The target is a RinA family phage transcriptional regulator from Enterococcaceae.

Target sequence: MGRNDYLINELDRKFANYYNYNKEIAIRKEELKMREADENIGGGKSNIRSNPVELQVIKELSDPYIVNRQLWKKGIKETLEEQDEEVKVLMELKYWGTDSWMDWASFGKKHGYSKPTIYRIRQKVLFGFARKIGEIN

Starting nanobody binder, numbered sequentially along the chain: QVKLEESGGGLVQAGGSLRLSCAASGRTSSINVVGWFRQTPGKERELVAAINWFVDLTHYADSVKGRFTISRDNAKSTVYLQMNSLKPEDTAVYYCAAWLNPNYTRYWGPGTQVTVSS

Computed backbone of the complex, before any changes:
Amino acid sequence: MGRNDYLINELDRKFANYYNYNKEIAIRKEELKMREADENIGGGKSNIRSNPVELQVIKELSDPYIVNRQLWKKGIKETLEEQDEEVKVLMELKYWGTDSWMDWASFGKKHGYSKPTIYRIRQKVLFGFARKIGEIN
Amino acid sequence: QVKLEESGGGLVQAGGSLRLSCAASGRTSSINVVGWFRQTPGKERELVAAINWFVDLTHYADSVKGRFTISRDNAKSTVYLQMNSLKPEDTAVYYCAAWLNPNYTRYWGPGTQVTVSS
Repeated sequence: MGRNDYLINELDRKFANYYNYNKEIAIRKEELKMREADENIGGGKSNIRSNPVELQVIKELSDPYIVNRQLWKKGIKETLEEQDEEVKVLMELKYWGTDSWMDWASFGKKHGYSKPTIYRIRQKVLFGFARKIGEIN
Repeated sequence: QVKLEESGGGLVQAGGSLRLSCAASGRTSSINVVGWFRQTPGKERELVAAINWFVDLTHYADSVKGRFTISRDNAKSTVYLQMNSLKPEDTAVYYCAAWLNPNYTRYWGPGTQVTVSS
């Protein structure tokens, strides 16, 4: 039971973080530029030939931090696009909108849903997302 | 430790299509990224497209966006470049390159000629 709660909480945090991923990626890209300069000073052996612009592209495509955040962004967007409009609006309000401060039970009550029903909606959305990013079948 | 072999090049008329293949052999489990480069005489190789080996995350040069598609088939250890709406400017030797974990050691294939006639 705790393992499923842990997964749901992780998925929930990734979903809630949606609008921060671009900033996180941009910061990481700047870090990779600094490393490129350091490697060139030493005459590195891992790069037989380099074009700095093209080498940066390869580093970004190789970087797990960037790759994961790109995949999570895409997965969240696609998951919401698959929902009917009512569910999409609910998720936008709960995760990024005026109701984001509310716990799920109170949010459900405000929007006319019982506690079991709003939690079922949350779980369906988050498991749909989990499948898109490869966390579950 | 990885060997790359390109195929699928040739002569095609402007507006036509070609599909390049890059077959990898050897320690393919270490591959992280595969890219396609092209080179015309007197110029440096330029990156055309690249793909992450494990997921379908891609990059395209602006000059080929919307016309070229990179894809992978990990079961065959092969990366493809589908080139549509070819222009004479796409004429070049096309090279496959792979970057390997953990040090991003780069391996090149021998290249394949693509010639687009007007």

All structures and binding effects described here were predicted by computation, and none was measured.

## Round 1: Y104H/R106Q

Y104H/R106Q, in the binder's CDR3, was predicted to be tolerated. Y104 had rested against target S62 and R106 against target R49, whereas the histidine met target I41 and the glutamine target G42. Neither original contact seemed essential, and the starting design remained the running best.

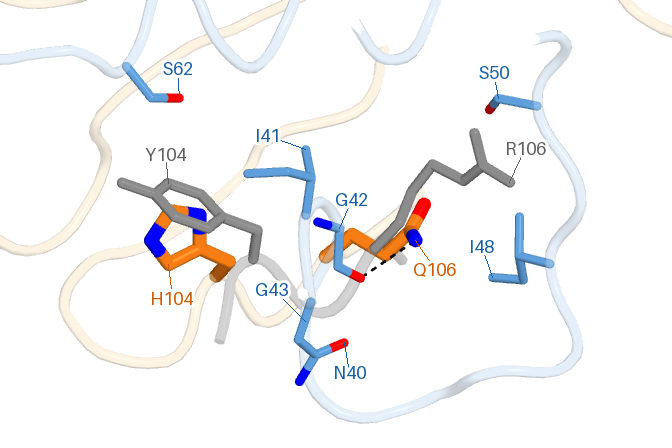
R106Q and Y104H with target N40, I41, G42, G43, I48, S50 and S62, showing old side chains in gray, new ones in orange and target residues in blue. Only one of the repeated predictions is pictured each time, with dashes for its possible hydrogen bonds; a bond that most other predictions lack is treated as absent in the text.

## Round 2: H59T/T105D

H59T/T105D left the modelled interface about as good as before and was not kept. In CDR2, threonine preserved the histidine's contact with target V57 and added target L61, while CDR3 position 105 had no steady partner either way. Binder L57 and Y104 gained hydrophobic contacts, but binder R72 came near target K74, and repulsion between these positive charges may have offset the gains.

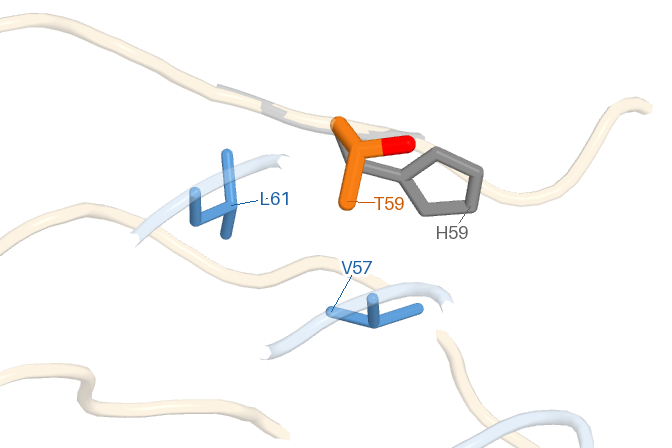
H59T with target V57 and L61, the old binder laid onto the new pose.

## Round 3: S30G

S30G made no appreciable difference in silico and was not adopted. Neither serine nor glycine at this CDR1 position made steady contact with the target, which probably explains the indifference.

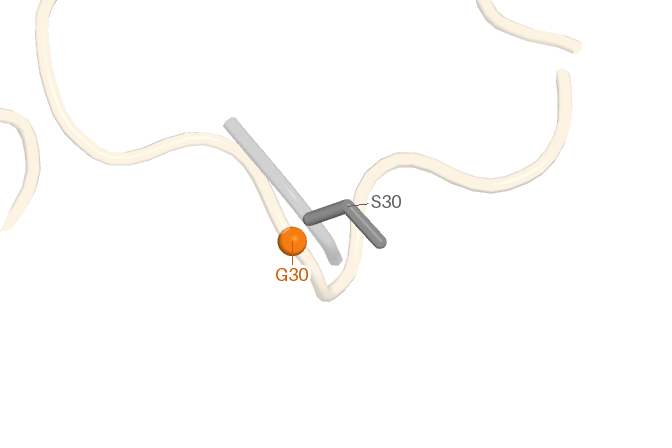
S30G, with no target residue close enough to be drawn.

## Round 4: V33P/A50Q/I51V/L57A

V33P/A50Q/I51V/L57A was predicted to be severely damaging, and the variant could not be placed reliably on the target. In the running best, V33 in CDR1 lay against target L61, while A50 and I51 in CDR2 grazed it and L57 covered target V67 and Q70. Proline may have distorted CDR1, or alanine left a hydrophobic surface uncovered, but the replacements could not be judged separately.

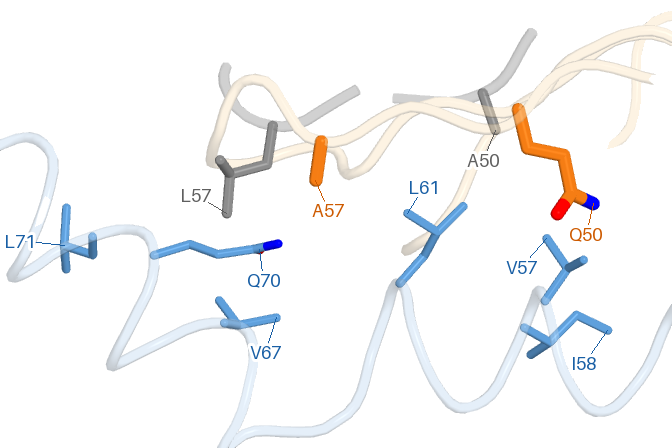
L57A and A50Q with target V57, I58, L61, V67, Q70 and L71.

## Round 5: N52D/Y104F

The N52D/Y104F variant was predicted to bind worse. N52 in CDR2 had hydrogen-bonded to the backbone of target L61, whereas aspartate only brushed target L61 and V67. F104 retained target S62 and added I41. The lost bond was a plausible cause, since aspartate lacks asparagine's donor group, though this round did not isolate it.

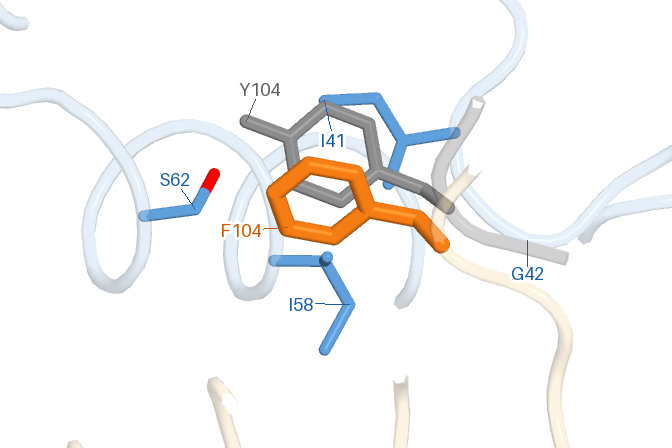
Y104F with target I41, G42, I58 and S62.

## Round 6: V55G/L57I/T105L/R106K

V55G/L57I/T105L/R106K underperformed the running best in silico. In CDR2, glycine gave up valine's light touch on target V67 and L71, and I57 kept target Q70 but exchanged V67 for L61. In CDR3, L105 reached target K45, and K106 traded the contact with target R49 for a hydrogen bond to target S50. These additions may not have compensated for uncovering the hydrophobic V67.

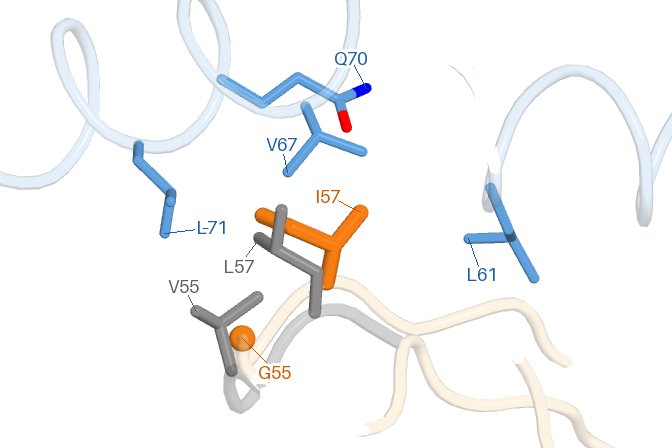
L57I and V55G with target L61, V67, Q70 and L71.

## Round 7: A50V/V55L/L57I/N103A

With A50V/V55L/L57I/N103A, the modelled interface deteriorated and no dependable binding arrangement emerged. Binder A50 had skimmed target L61, V55 and L57 had shared target V67, and N103 had lacked a steady partner. The CDR2 replacements stayed hydrophobic, so shape may have mattered, but no contacts were available to confirm this.

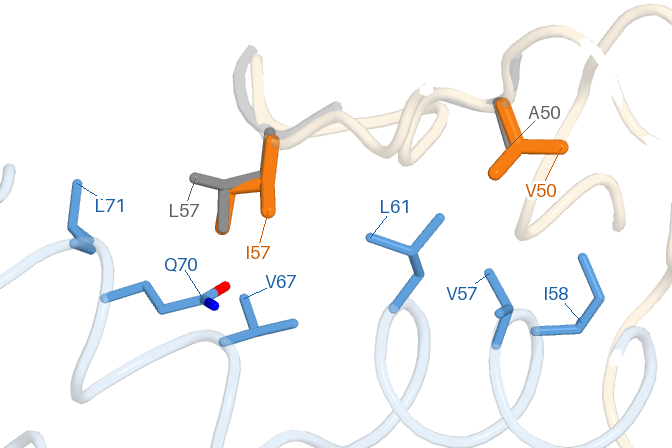
L57I and A50V with target V57, I58, L61, V67, Q70 and L71.

## Round 8: L57Y/R106E

L57Y/R106E was computed to be favorable and became the running best. Where leucine had touched target V67 and Q70, tyrosine spanned target L61, I66 and Q70, while binder N52 and V55 settled against V67. E106 lost the arginine's contact with target R49 and found no steady substitute. Broader coverage of the hydrophobic helical surface was a likely explanation, although removing a positive charge near R49 might also have helped.

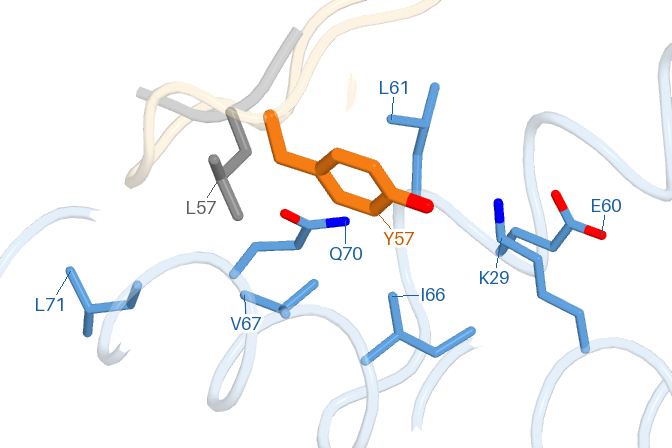
L57Y with target K29, E60, L61, I66, V67, Q70 and L71.

## Round 9: V33I/N52Y/V55A/D56E

V33I/N52Y/V55A/D56E was predicted to bind far worse, with no trustworthy model of the complex. Binder V33 had sat against target L61 and S62, N52 had bonded to the L61 backbone, V55 had covered target V67 and L71, and D56 had formed a salt bridge with target K74. Extra bulk beside L61 could have crowded the interface, but any of these interactions might have suffered.

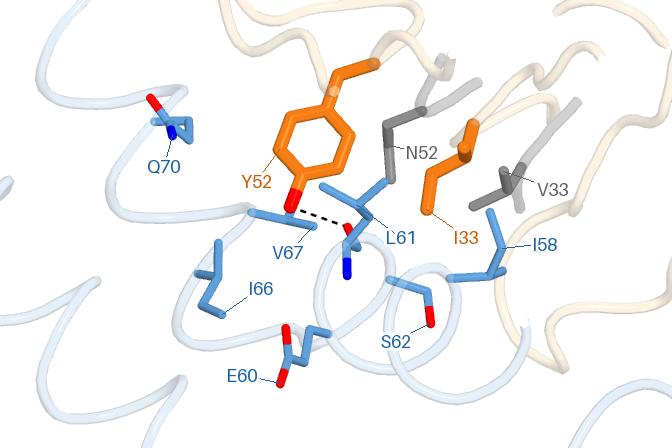
N52Y and V33I with target I58, E60, L61, S62, I66, V67 and Q70.

## Round 10: Y57I/L100G

Y57I/L100G was predicted to be tolerated but did not displace the running best. Isoleucine kept only target Q70 from the tyrosine's partners, and CDR3 position 100 had no steady contact before or after. Binder N32 and Y104 left target S62, and N52 left target V67. New contacts may have balanced these losses, as binder H59 reached target L61 and E106 hydrogen-bonded to target S50.

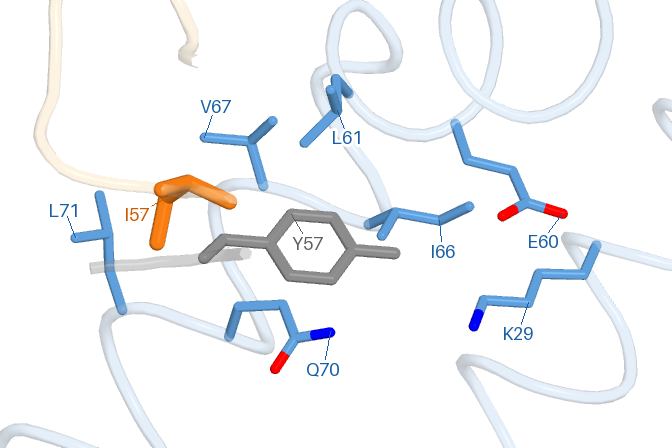
Y57I with target K29, E60, L61, I66, V67, Q70 and L71.

## Round 11: N32D/V33F/Y57F/Y104M

N32D/V33F/Y57F/Y104M was computed to be strongly unfavorable, leaving the binder's position uncertain. Binder N32, V33 and Y104 had all touched target S62, and V33 and Y57 had shared target L61. A bulky ring at position 33 or a new charge at 32 might have disrupted this cluster, though neither was tested alone.

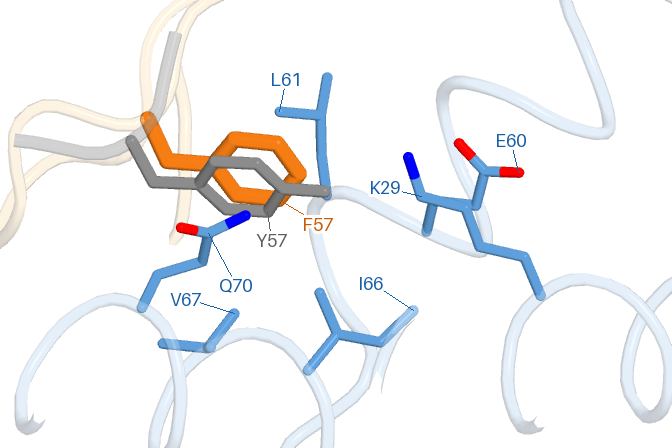
Y57F with target K29, E60, L61, I66, V67 and Q70.

## Round 12: Y57N

Y57N alone was predicted to be damaging. Asparagine hydrogen-bonded to target Q70 but lost the ring's packing against target L61 and I66. Binder N52 also left target V67, V55 left target L71, and Y104 switched from packing to hydrogen bonding with target S62. The new polar bonds apparently did not make up for the lost hydrophobic burial.

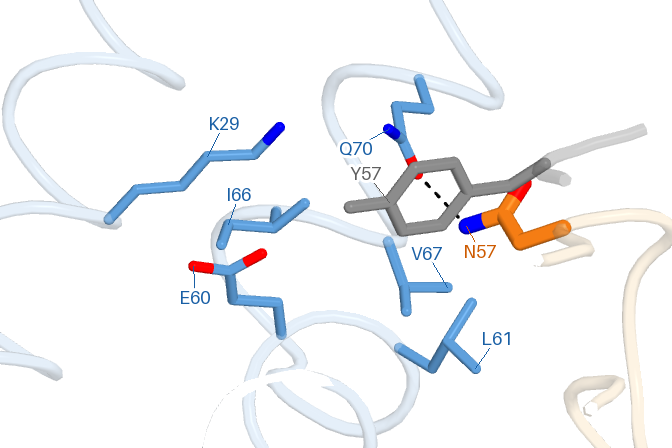
Y57N with target K29, E60, L61, I66, V67 and Q70.

## Round 13: Y104F

Y104F, this time on its own, outperformed the running best in silico and was carried forward. Without the hydroxyl, the ring moved from target S62 to target I58 and K59, while framework F37 and CDR3 W99 of the binder both gained target I48. A fully nonpolar ring probably suited the surface around I58. This also cast suspicion on N52D in round 5, although the background had since changed.

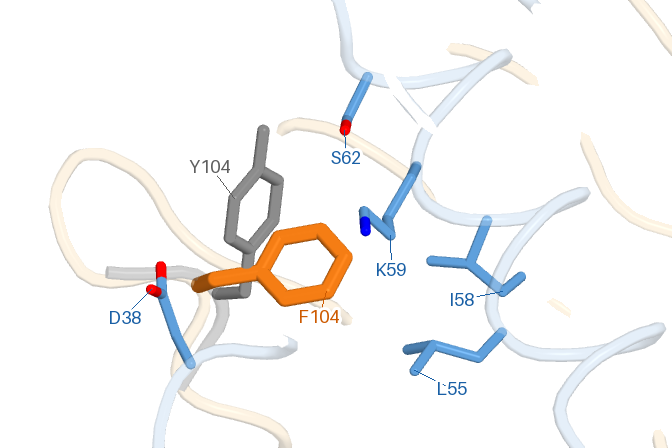
Y104F with target D38, L55, I58, K59 and S62, the old binder laid onto the new pose.

## Round 14: S30G/V55I/W99I/N101M

S30G/V55I/W99I/N101M was predicted to be advantageous and became the running best. I55 kept target V67 and L71, and I99 kept target I48 and I58 despite being smaller than tryptophan. G30 made no steady contact, and M101, unlike the asparagine before it, grazed target S62.

Binder N52 lost target V67, but framework R45 gained a salt bridge with target E54 and a hydrogen bond to the target S46 backbone. The backbone of binder N103 also bonded to target R49. A slimmer residue 99 may have let this part of the target sit closer, but no replacement could be credited individually.

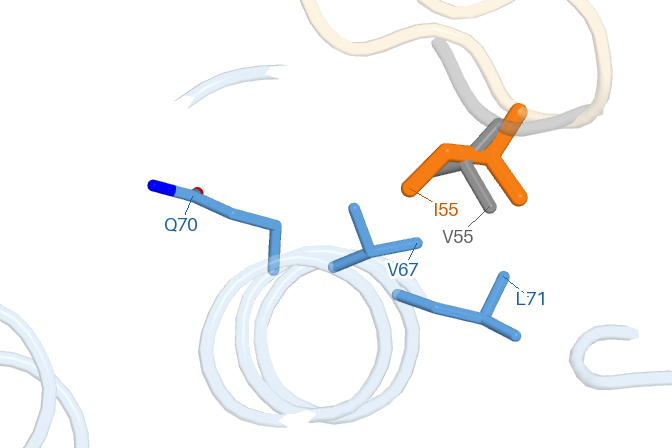
V55I with target V67, Q70 and L71.

## Round 15: I55Y/N103Q

I55Y/N103Q was predicted to bind worse. Tyrosine still touched target V67 and L71, Q103 preserved the backbone hydrogen bond to target R49, and binder H59 gained target L61. The contacts therefore did not explain the decline.

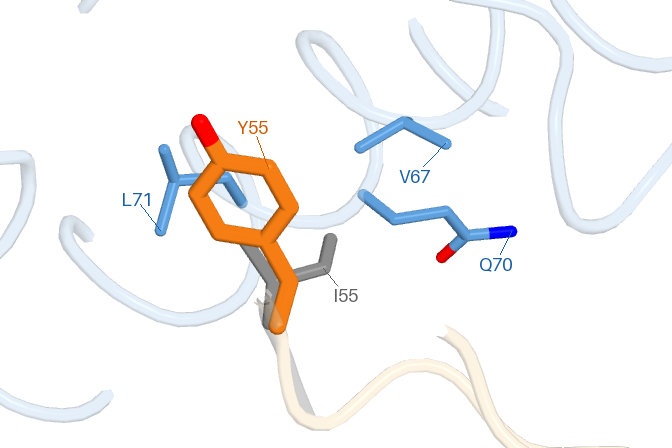
I55Y with target V67, Q70 and L71.

## Round 16: V33L/I51L/I55L/Y57F

The modelled interface deteriorated sharply with V33L/I51L/I55L/Y57F, and the complex could not be predicted with confidence. Binder V33 had nestled among target I58, L61 and S62, I51 had brushed L61, I55 had covered target V67 and L71, and Y57 had spanned L61, I66 and Q70. These replacements were chemically conservative, suggesting that exact shape mattered.

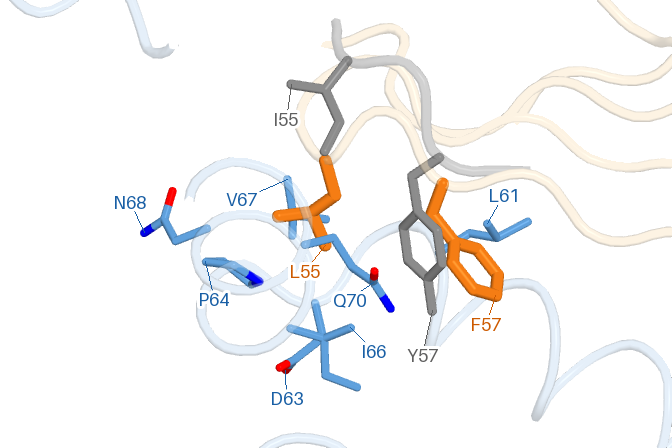
Y57F and I55L with target L61, D63, P64, I66, V67, N68 and Q70, the variant laid onto the earlier design's pose.

## What the predictions favored

The best design came from round 14 and carried S30G/V55I/L57Y/W99I/N101M/Y104F/R106E. It was predicted to bind far better than the start, with a confidently modelled interface.

Final sequence: QVKLEESGGGLVQAGGSLRLSCAASGRTSGINVVGWFRQTPGKERELVAAINWFIDYTHYADSVKGRFTISRDNAKSTVYLQMNSLKPEDTAVYYCAAILMPNFTEYWGPGTQVTVSS

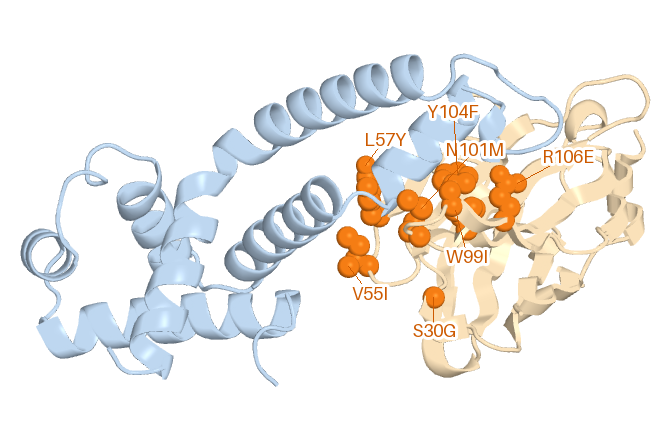
The whole final complex, with the target in pale blue, the binder in pale orange and side chains differing from the start as orange spheres.

The predictions favored hydrophobic coverage of the target's helices. Binder V33 fitted against target I58, L61 and S62, and a large residue at 57, tyrosine in the best design, covered target L61, I66 and Q70. A β-branched valine or isoleucine at binder 55 suited target V67 and L71. Nonpolar I99 and F104 met target I48 and I58, with framework F37, L47 and W108 extending the packing.

Polar anchors completed the modelled interface. Binder N52 bonded to the target L61 backbone, D56 paired with target K74, and R45 paired with target E54. Binder E106, initially without a steady partner, ended up bonded to the backbone of target I48 and R49.

The clearest thing to avoid was a small polar residue at binder 57. Every variant that replaced V33 was predicted to bind far worse, and replacing N52 also accompanied computed losses. Those replacements always came with others, so the predictions favored keeping both residues without proving either indispensable.